# Reshaping a nanobody against RuvC

The surface this nanobody covered was a stretch of beta strand, flanked by helices and a loop, on the bacterial crossover junction endodeoxyribonuclease RuvC. All structures and binding effects here were computed rather than measured, and they could be mistaken.

The target sequence: MIVLGIDPGTANTGYGVVAQRRGRVVALDGGVIETPAGQALERRLATIHRRLCELIAEHRPVAVAVEDLYFGANARSAFAVGQARGVVLLAAGQHDLACSSYTPQQIKSAVCGSGRAEKLQVQQMVQRLLSLTELPRPDHAADALAVAICHTNRAPLAAAMVSA

The starting nanobody, numbered sequentially along its chain: DVQLVESGGGLVHPGGSLRLSCAASGRTSSIYAMGWFRQAPGKDREFVAAIRLNLGITYYADSVQGRFTISRDNDKNSVYLQMNSLKPEDTAVYYCAAMDENLLPRREENYDYWGRGTQVTVSS

This is the structural model for those sequences.
Amino acid sequence: MIVLGIDPGTANTGYGVVAQRRGRVVALDGGVIETPAGQALERRLATIHRRLCELIAEHRPVAVAVEDLYFGANARSAFAVGQARGVVLLAAGQHDLACSSYTPQQIKSAVCGSGRAEKLQVQQMVQRLLSLTELPRPDHAADALAVAICHTNRAPLAAAMVSA
Amino acid sequence: DVQLVESGGGLVHPGGSLRLSCAASGRTSSIYAMGWFRQAPGKDREFVAAIRLNLGITYYADSVQGRFTISRDNDKNSVYLQMNSLKPEDTAVYYCAAMDENLLPRREENYDYWGRGTQVTVSS
């Protein structure tokens, strides 16, 4: 099972590609799609879309996983995340991929065993689970990998319960 | 600017080993990935191996998987290619390359900086 995890944002969209094999997870790819702040928004969103389609074509995931949108202290930041998230949903839909959303608490629980884990704890656990030689950086890449890991833990259980 | 200097090439018998080194200098803080490509006489340059410097994720061509290992040192400005169980078809000029955008590491066109290359010859 190959999962594309996304931490959406117009300036920085984190991505992580994780493969689950016999109860183990490995990282196939990871990084950040960066767009210049001075570039027109429609061009920034087009860049994000193009890069996502390239990742889907390269890795052929069976699912896309994203962090849930939540209201923050800054409405402009929430709007920007929503715009990038819409592009992720569009790319998944165009490729007939299911897109699942997870709360920060769900992601932390899946990765660390506690929904209240601190950011560094999540990063350390992502490094350990994926056998990365370095603490994952930047934060957006680490967050996207965590989302993908979360999906690998929840999707098999949900599918098994439905079948039963 | 980023400069890349390869070393460690040479002549070796089949089944032997070599270790290639690539040192990066200049504006190295912008490098996202480093990799190795090779070109045999009369053939196109092909991907060999790559590593994402910030994540440590490694990538290998199918033809070298299990025989070659890419790694980096602790100061992250140098990468190494350990080549074991060498075959005559591994004979080529090996190029170090670096990417200053977070693009797909297997694609030659995504690399911005290139070394001069080092010759590896595997011969009886």

The binder's CDR2 lay across the target's strand at Ala27 to Gly30 and reached the loop around Pro136 and Arg137. CDR3 met the helix bearing target Arg51 and Glu58, while CDR1 touched target Glu34. At each step, a script altered the current lead, meaning the best design so far.

## Leu103 to Tyr

Changing Leu103 to Tyr in CDR3 made predicted binding weaker. The leucine had rested against target Arg51, and the variant could not be placed with confidence. Perhaps the longer aromatic side chain did not fit there.

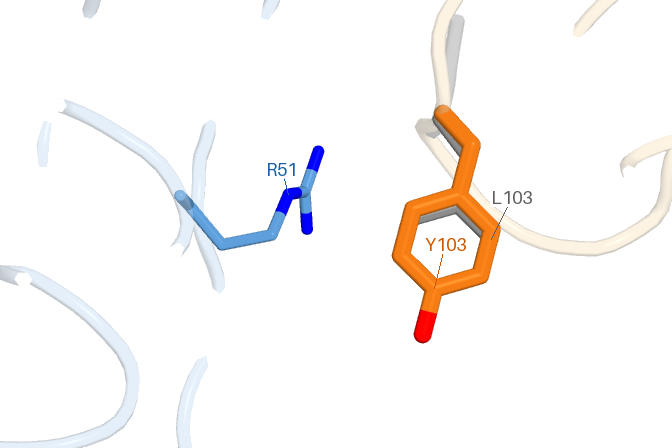
Leu103 to Tyr beside target Arg51, with the old side chain gray, the new one orange and target residues blue. These views use one predicted model apiece and draw its polar contacts as dashes; the text follows the consensus of the predictions, so the two can differ.

## Arg52 to Phe and Ile57 to Phe

With Arg52 and Ile57 in CDR2 both changed to Phe, the design ranked far lower. The arginine had formed a salt bridge with target Asp29 and hydrogen bonds to Tyr15 and the Gly30 backbone, while the isoleucine lay against target Ala27 and Asp29. No reliable pose emerged, and the two effects could not be separated.

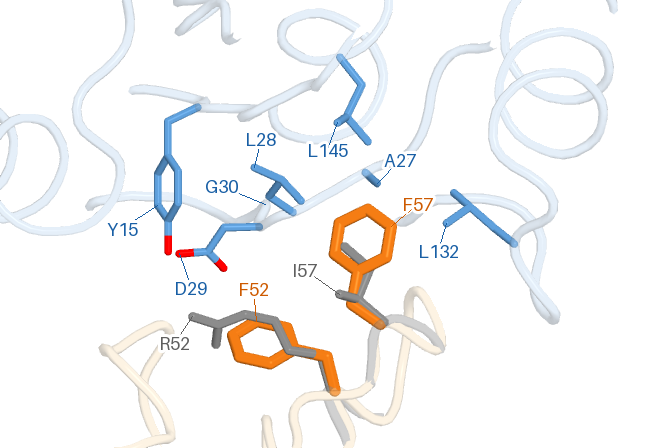
Arg52 to Phe and Ile57 to Phe, overlaid on the earlier pose, near target Tyr15, Ala27 and Asp29.

## Leu55 to Ile and Arg106 to Ile

Changing Leu55 in CDR2 and Arg106 in CDR3 to Ile was strongly disfavored by the calculation. The leucine had nestled against target Gly30 and Pro136, whereas the arginine only grazed target Glu58. The variant's placement was uncertain, and either the altered branching or the lost charge might have mattered.

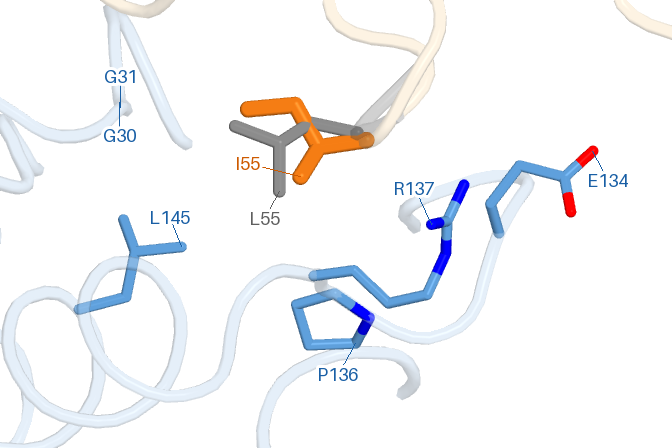
Leu55 to Ile, overlaid on the earlier pose, near target Gly30 and Pro136.

## Leu55 to Phe and Leu103 to Asp

Leu55 to Phe, together with Leu103 to Asp, came out far behind in the prediction. This replaced the binder's nonpolar contacts with target Gly30, Pro136 and Arg51. Aspartate might seem a natural partner for that arginine, but the combination gave no dependable pose.

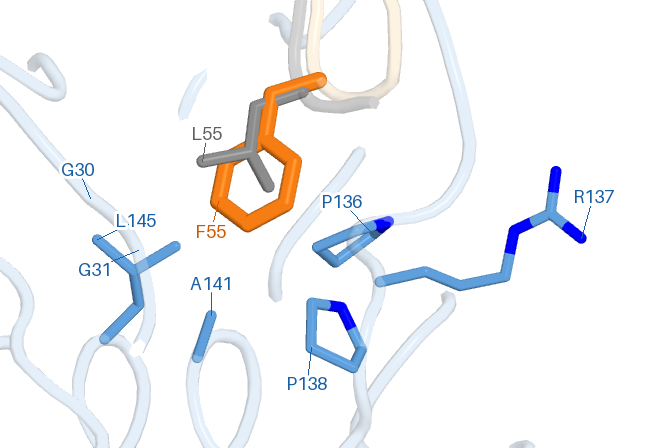
Leu55 to Phe near target Gly30, Pro136 and Leu145.

## Ile57 to Val

Ile57 to Val left predicted binding about the same. The smaller side chain still touched target Ala27 and met Leu28 in place of Asp29. Binder Tyr59 gained a hydrogen bond to the target's Leu28 backbone, while binder Tyr32 and Arg52 lost theirs to target Glu34 and Gly30. The lead kept isoleucine.

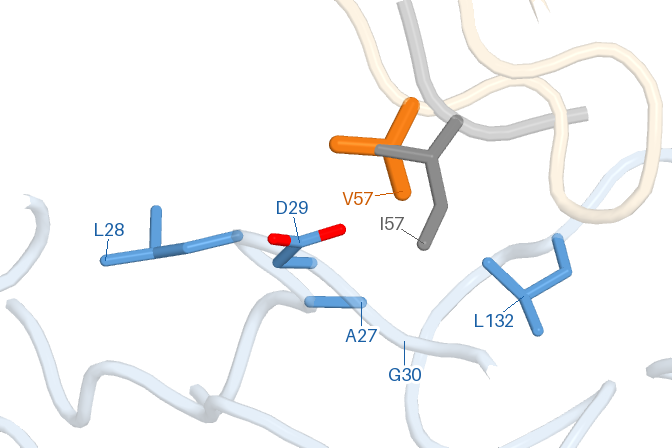
Ile57 to Val beside target Ala27, Leu28 and Asp29.

## Arg52 to Leu

When Arg52 alone became Leu, the modelled interaction got much weaker. Leucine could supply neither the charge that paired with target Asp29 nor the hydrogen bonds to Tyr15 and Gly30, which probably explained why no convincing pose was found.

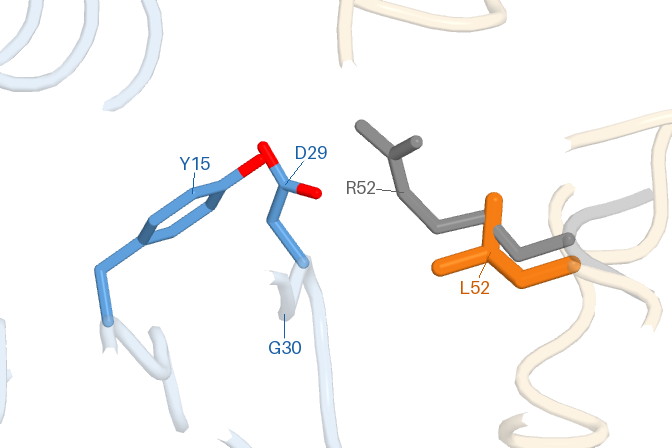
Arg52 to Leu near target Tyr15, Asp29 and Gly30.

## Tyr32 to Trp

Tyr32 to Trp in CDR1 made predicted binding much stronger. The tyrosine's hydrogen bond to target Glu34 gave way to tryptophan packing against target Val32 and Pro138, nonpolar surfaces that plausibly suited the broader ring.

CDR2 adjusted as well. Binder Leu53 and Asn54 gained backbone hydrogen bonds to target Arg137, and Asn54 replaced Arg52 in bonding to the target's Gly30 backbone. This design became the current lead.

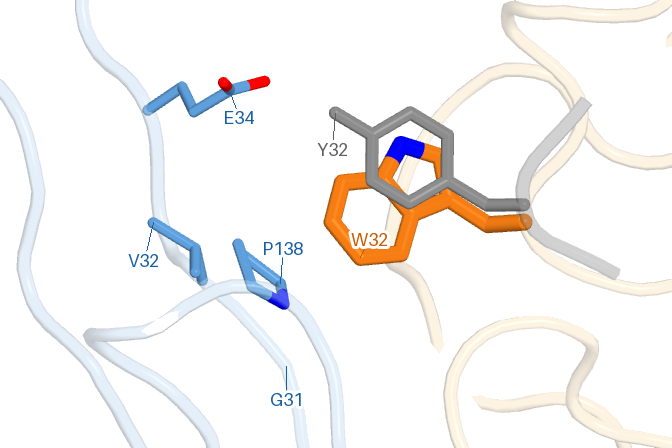
Tyr32 to Trp among target Val32, Glu34 and Pro138.

## Leu55 to Val and Tyr59 to Trp

The CDR2 pair Leu55 to Val and Tyr59 to Trp ranked far lower. Leucine had reached target Gly30, Pro136 and Leu145, but the shorter valine touched only Pro136. Tryptophan leaned on target Asp29 without the tyrosine's hydrogen bonds to Asp29 and the Leu28 backbone. Either loss could have contributed.

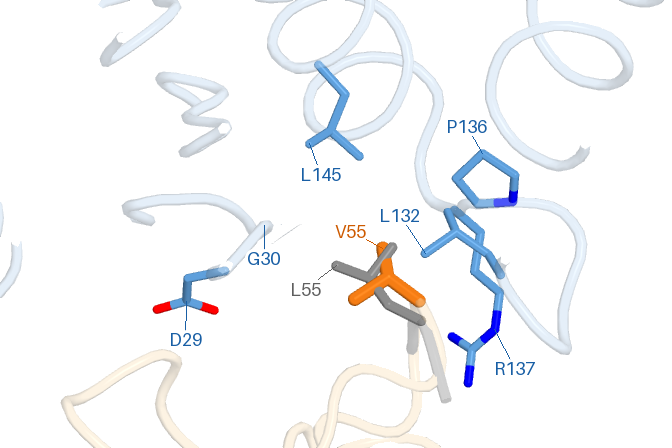
Leu55 to Val near target Gly30, Pro136 and Leu145.

## Leu104 to Asn

The calculation strongly disfavored Leu104 to Asn in CDR3. Leucine had lain against target Glu58, which asparagine hardly reached. Binder Arg107 also lost its salt bridge to that glutamate, and binder Asn54 its bond to target Gly30. Nonpolar bulk here seemed to help seat the loop, even against a charged residue.

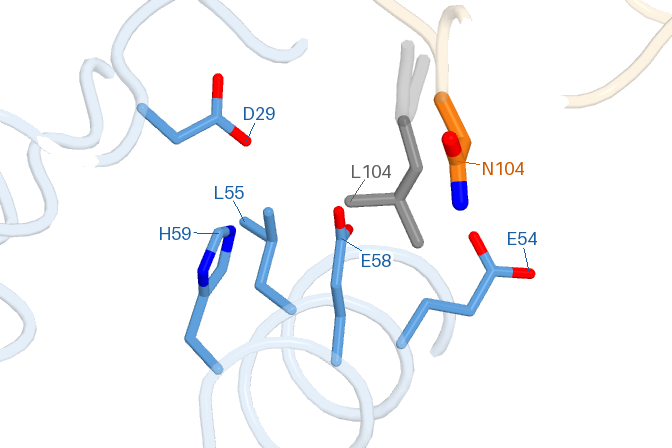
Leu104 to Asn beside target Glu58, with Leu55 and His59 nearby.

## Ile57 to Phe

On its own, Ile57 to Phe came out far behind in the prediction. In the current lead, isoleucine fitted among target Ala27, Leu28, Asp29 and Leu132. The variant had no trustworthy pose, suggesting that a spot which accepted valine lacked room for a ring.

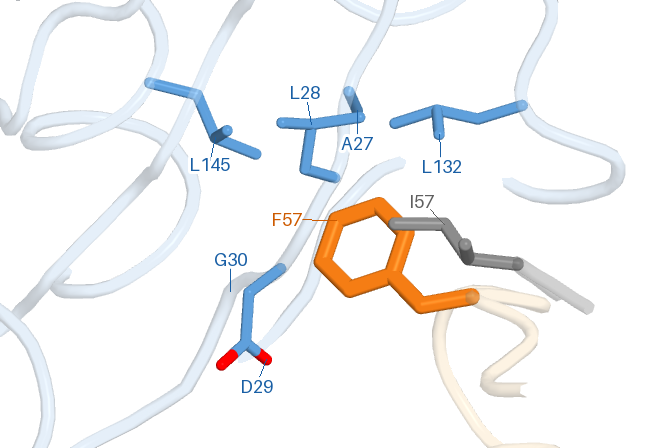
Ile57 to Phe among target Ala27, Leu28, Asp29 and Leu132.

## Asn54 to Tyr and Ile57 to Ala

Predicted binding was much weaker with Asn54 to Tyr and Ile57 to Ala, both in CDR2. Asparagine had linked the target's Gly30 and Arg137 backbones, and isoleucine had filled the space by target Ala27 and Leu132. With one residue enlarged and the other trimmed, the binder's position became uncertain, leaving the cause open.

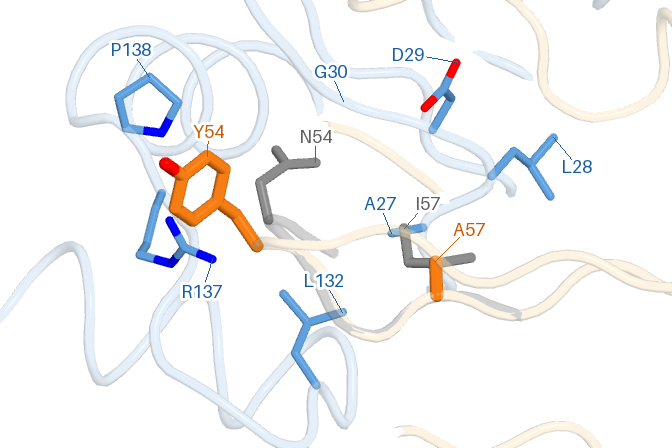
Asn54 to Tyr and Ile57 to Ala, overlaid on the earlier pose, near target Ala27, Gly30, Leu132 and Arg137.

## Arg107 to His

Arg107 to His in CDR3 ranked about level with the current lead. A hydrogen bond to target Glu58 replaced the salt bridge, so a polar partner appeared sufficient without a full positive charge. Arginine was retained.

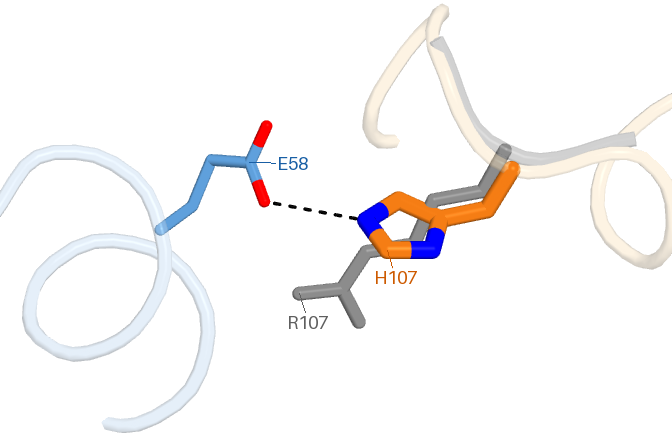
Arg107 to His beside target Glu58.

## Ile31 to Leu and Asn102 to Ser

The modelled interaction got stronger with Ile31 to Leu in CDR1 and Asn102 to Ser in CDR3. Binder position 31 had no lasting target contact before or after. Serine preserved the asparagine's hydrogen bonds to target Tyr15, Val32 and Arg51 and added one from its backbone to Tyr15, although packing on Tyr15 and Gly31 disappeared. Binder Asn54 lost its bond to target Gly30.

A smaller polar residue may have fitted the strand better, but neither change was tested alone. Both were carried forward.

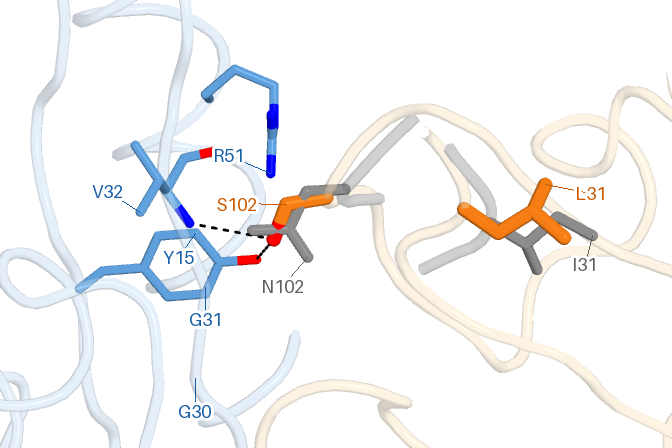
Ile31 to Leu and Asn102 to Ser, shown with target Tyr15, Gly31, Val32 and Arg51.

## Asn54 to Gln and Ser102 to Val

Combining Asn54 to Gln with Ser102 to Val ranked far lower. Glutamine lengthened the side chain lying against target Arg137, while valine removed the hydroxyl available to target Tyr15 and Val32. Either might have disturbed a close polar fit, and the resulting pose was unreliable.

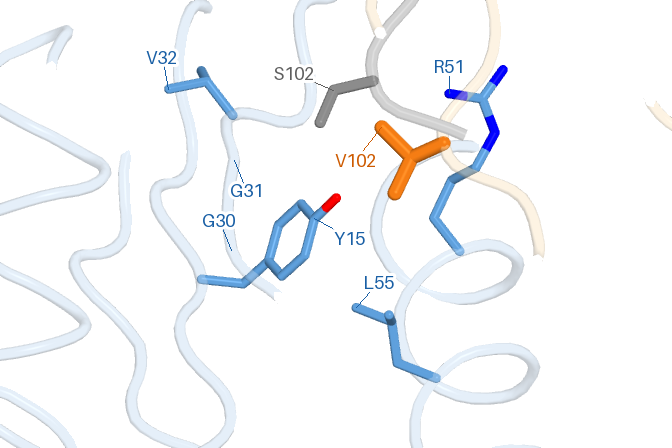
Ser102 to Val near target Tyr15, Val32 and Arg51.

## Tyr59 to Ser

Tyr59 to Ser made little difference to predicted binding. The hydrogen bond to target Asp29 vanished and serine found no steady partner, while binder Arg106 gained a salt bridge to target Glu58. The tyrosine's bond thus looked dispensable or compensated, though the lead stayed unchanged.

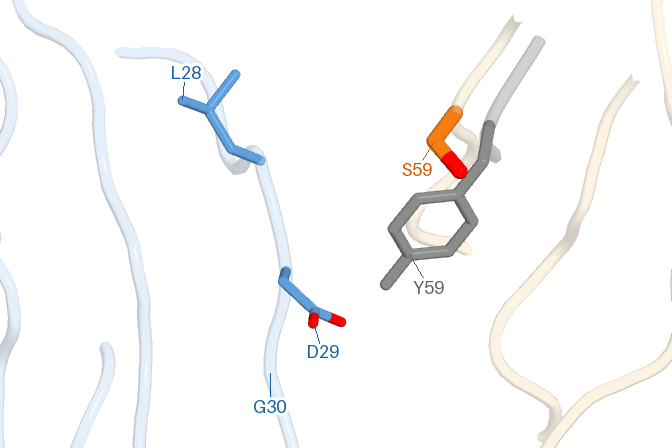
Tyr59 to Ser near target Leu28 and Asp29.

## Leu55 to Arg and Gly56 to Asn

Leu55 to Arg with Gly56 to Asn in CDR2 was heavily disfavored by the calculation. Leucine had sat against target Gly30, Pro136 and Leu145, and glycine had just brushed target Thr133. The variant could not be confidently positioned. A charge in that nonpolar patch, or lost glycine flexibility, could have been responsible.

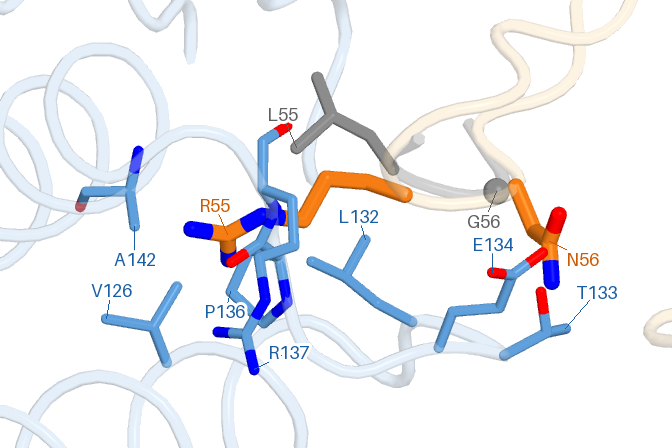
Leu55 to Arg and Gly56 to Asn, overlaid on the earlier pose, near target Thr133, Pro136 and Arg137.

## Asp100 to Gly

Asp100 to Gly in CDR3 came out ahead in the prediction and became the current lead. Neither residue held a steady contact with the target. Binder Asn54 regained its hydrogen bond to target Gly30, while binder Arg52 lost its bond to target Tyr15. That exchange did not explain the gain, which may have reflected loop flexibility or the removed charge.

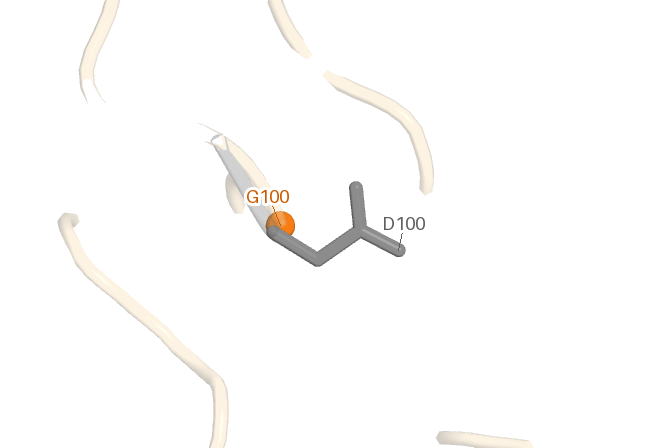
Asp100 to Gly, with no target residue close enough to be drawn.

## Asn54 to Asp and Gly56 to Gln

Changing Asn54 to Asp and Gly56 to Gln made predicted binding weaker. Aspartate formed a salt bridge with target Arg137, glutamine hydrogen-bonded to target Thr133, and binder Arg52 recovered its bonds to target Tyr15 and Gly30.

However, the asparagine's hydrogen bonds to the target's Gly30 and Arg137 backbones were gone. Binder Leu55 traded target Leu145 for Ala141, and binder Tyr59 lost its bond to target Leu28. These losses apparently outweighed the new contacts.

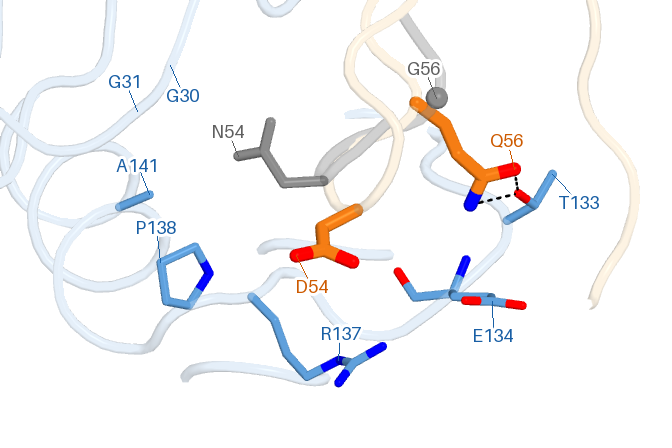
Asn54 to Asp and Gly56 to Gln near target Gly30, Thr133 and Arg137.

## The final design and what RuvC asked of it

The best design carried Ile31 to Leu, Tyr32 to Trp, Asp100 to Gly and Asn102 to Ser. It ranked far above the start, and its predicted interface was confident.

The final sequence: DVQLVESGGGLVHPGGSLRLSCAASGRTSSLWAMGWFRQAPGKDREFVAAIRLNLGITYYADSVQGRFTISRDNDKNSVYLQMNSLKPEDTAVYYCAAMGESLLPRREENYDYWGRGTQVTVSS

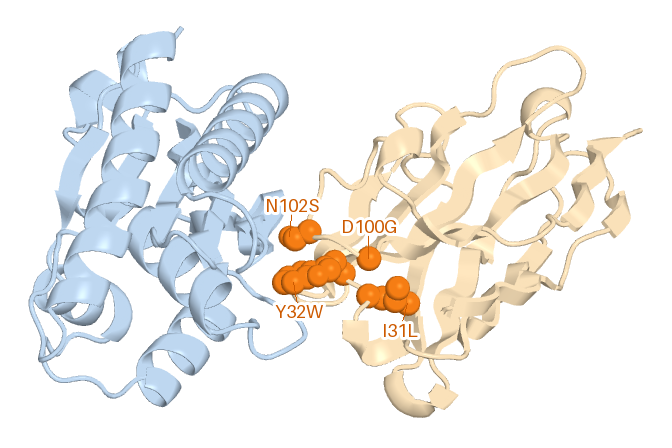
The final complex, with the target pale blue, the binder pale orange and side chains that differ from the start as orange spheres.

The predictions favored a broad aromatic at binder position 32, against target Val32 and Pro138, and arginine at 52, facing target Asp29. They also favored a compact aliphatic residue at 57 and leucines at 103 and 104, against target Arg51 and Glu58. Glycine was preferred to aspartate at binder position 100, while 59 and 107 tolerated the polar replacements tried.

On evidence from paired changes only, the calculation preferred asparagine at binder position 54 for bonding to the target's backbone, leucine at 55 for the patch by target Pro136 and Leu145, and a small polar residue at 102 beside target Tyr15.

The predictions argued against aromatic rings at binder positions 57 and 103, a nonpolar residue at 52, a short polar one at 104, and giving up backbone hydrogen bonds in exchange for a new salt bridge.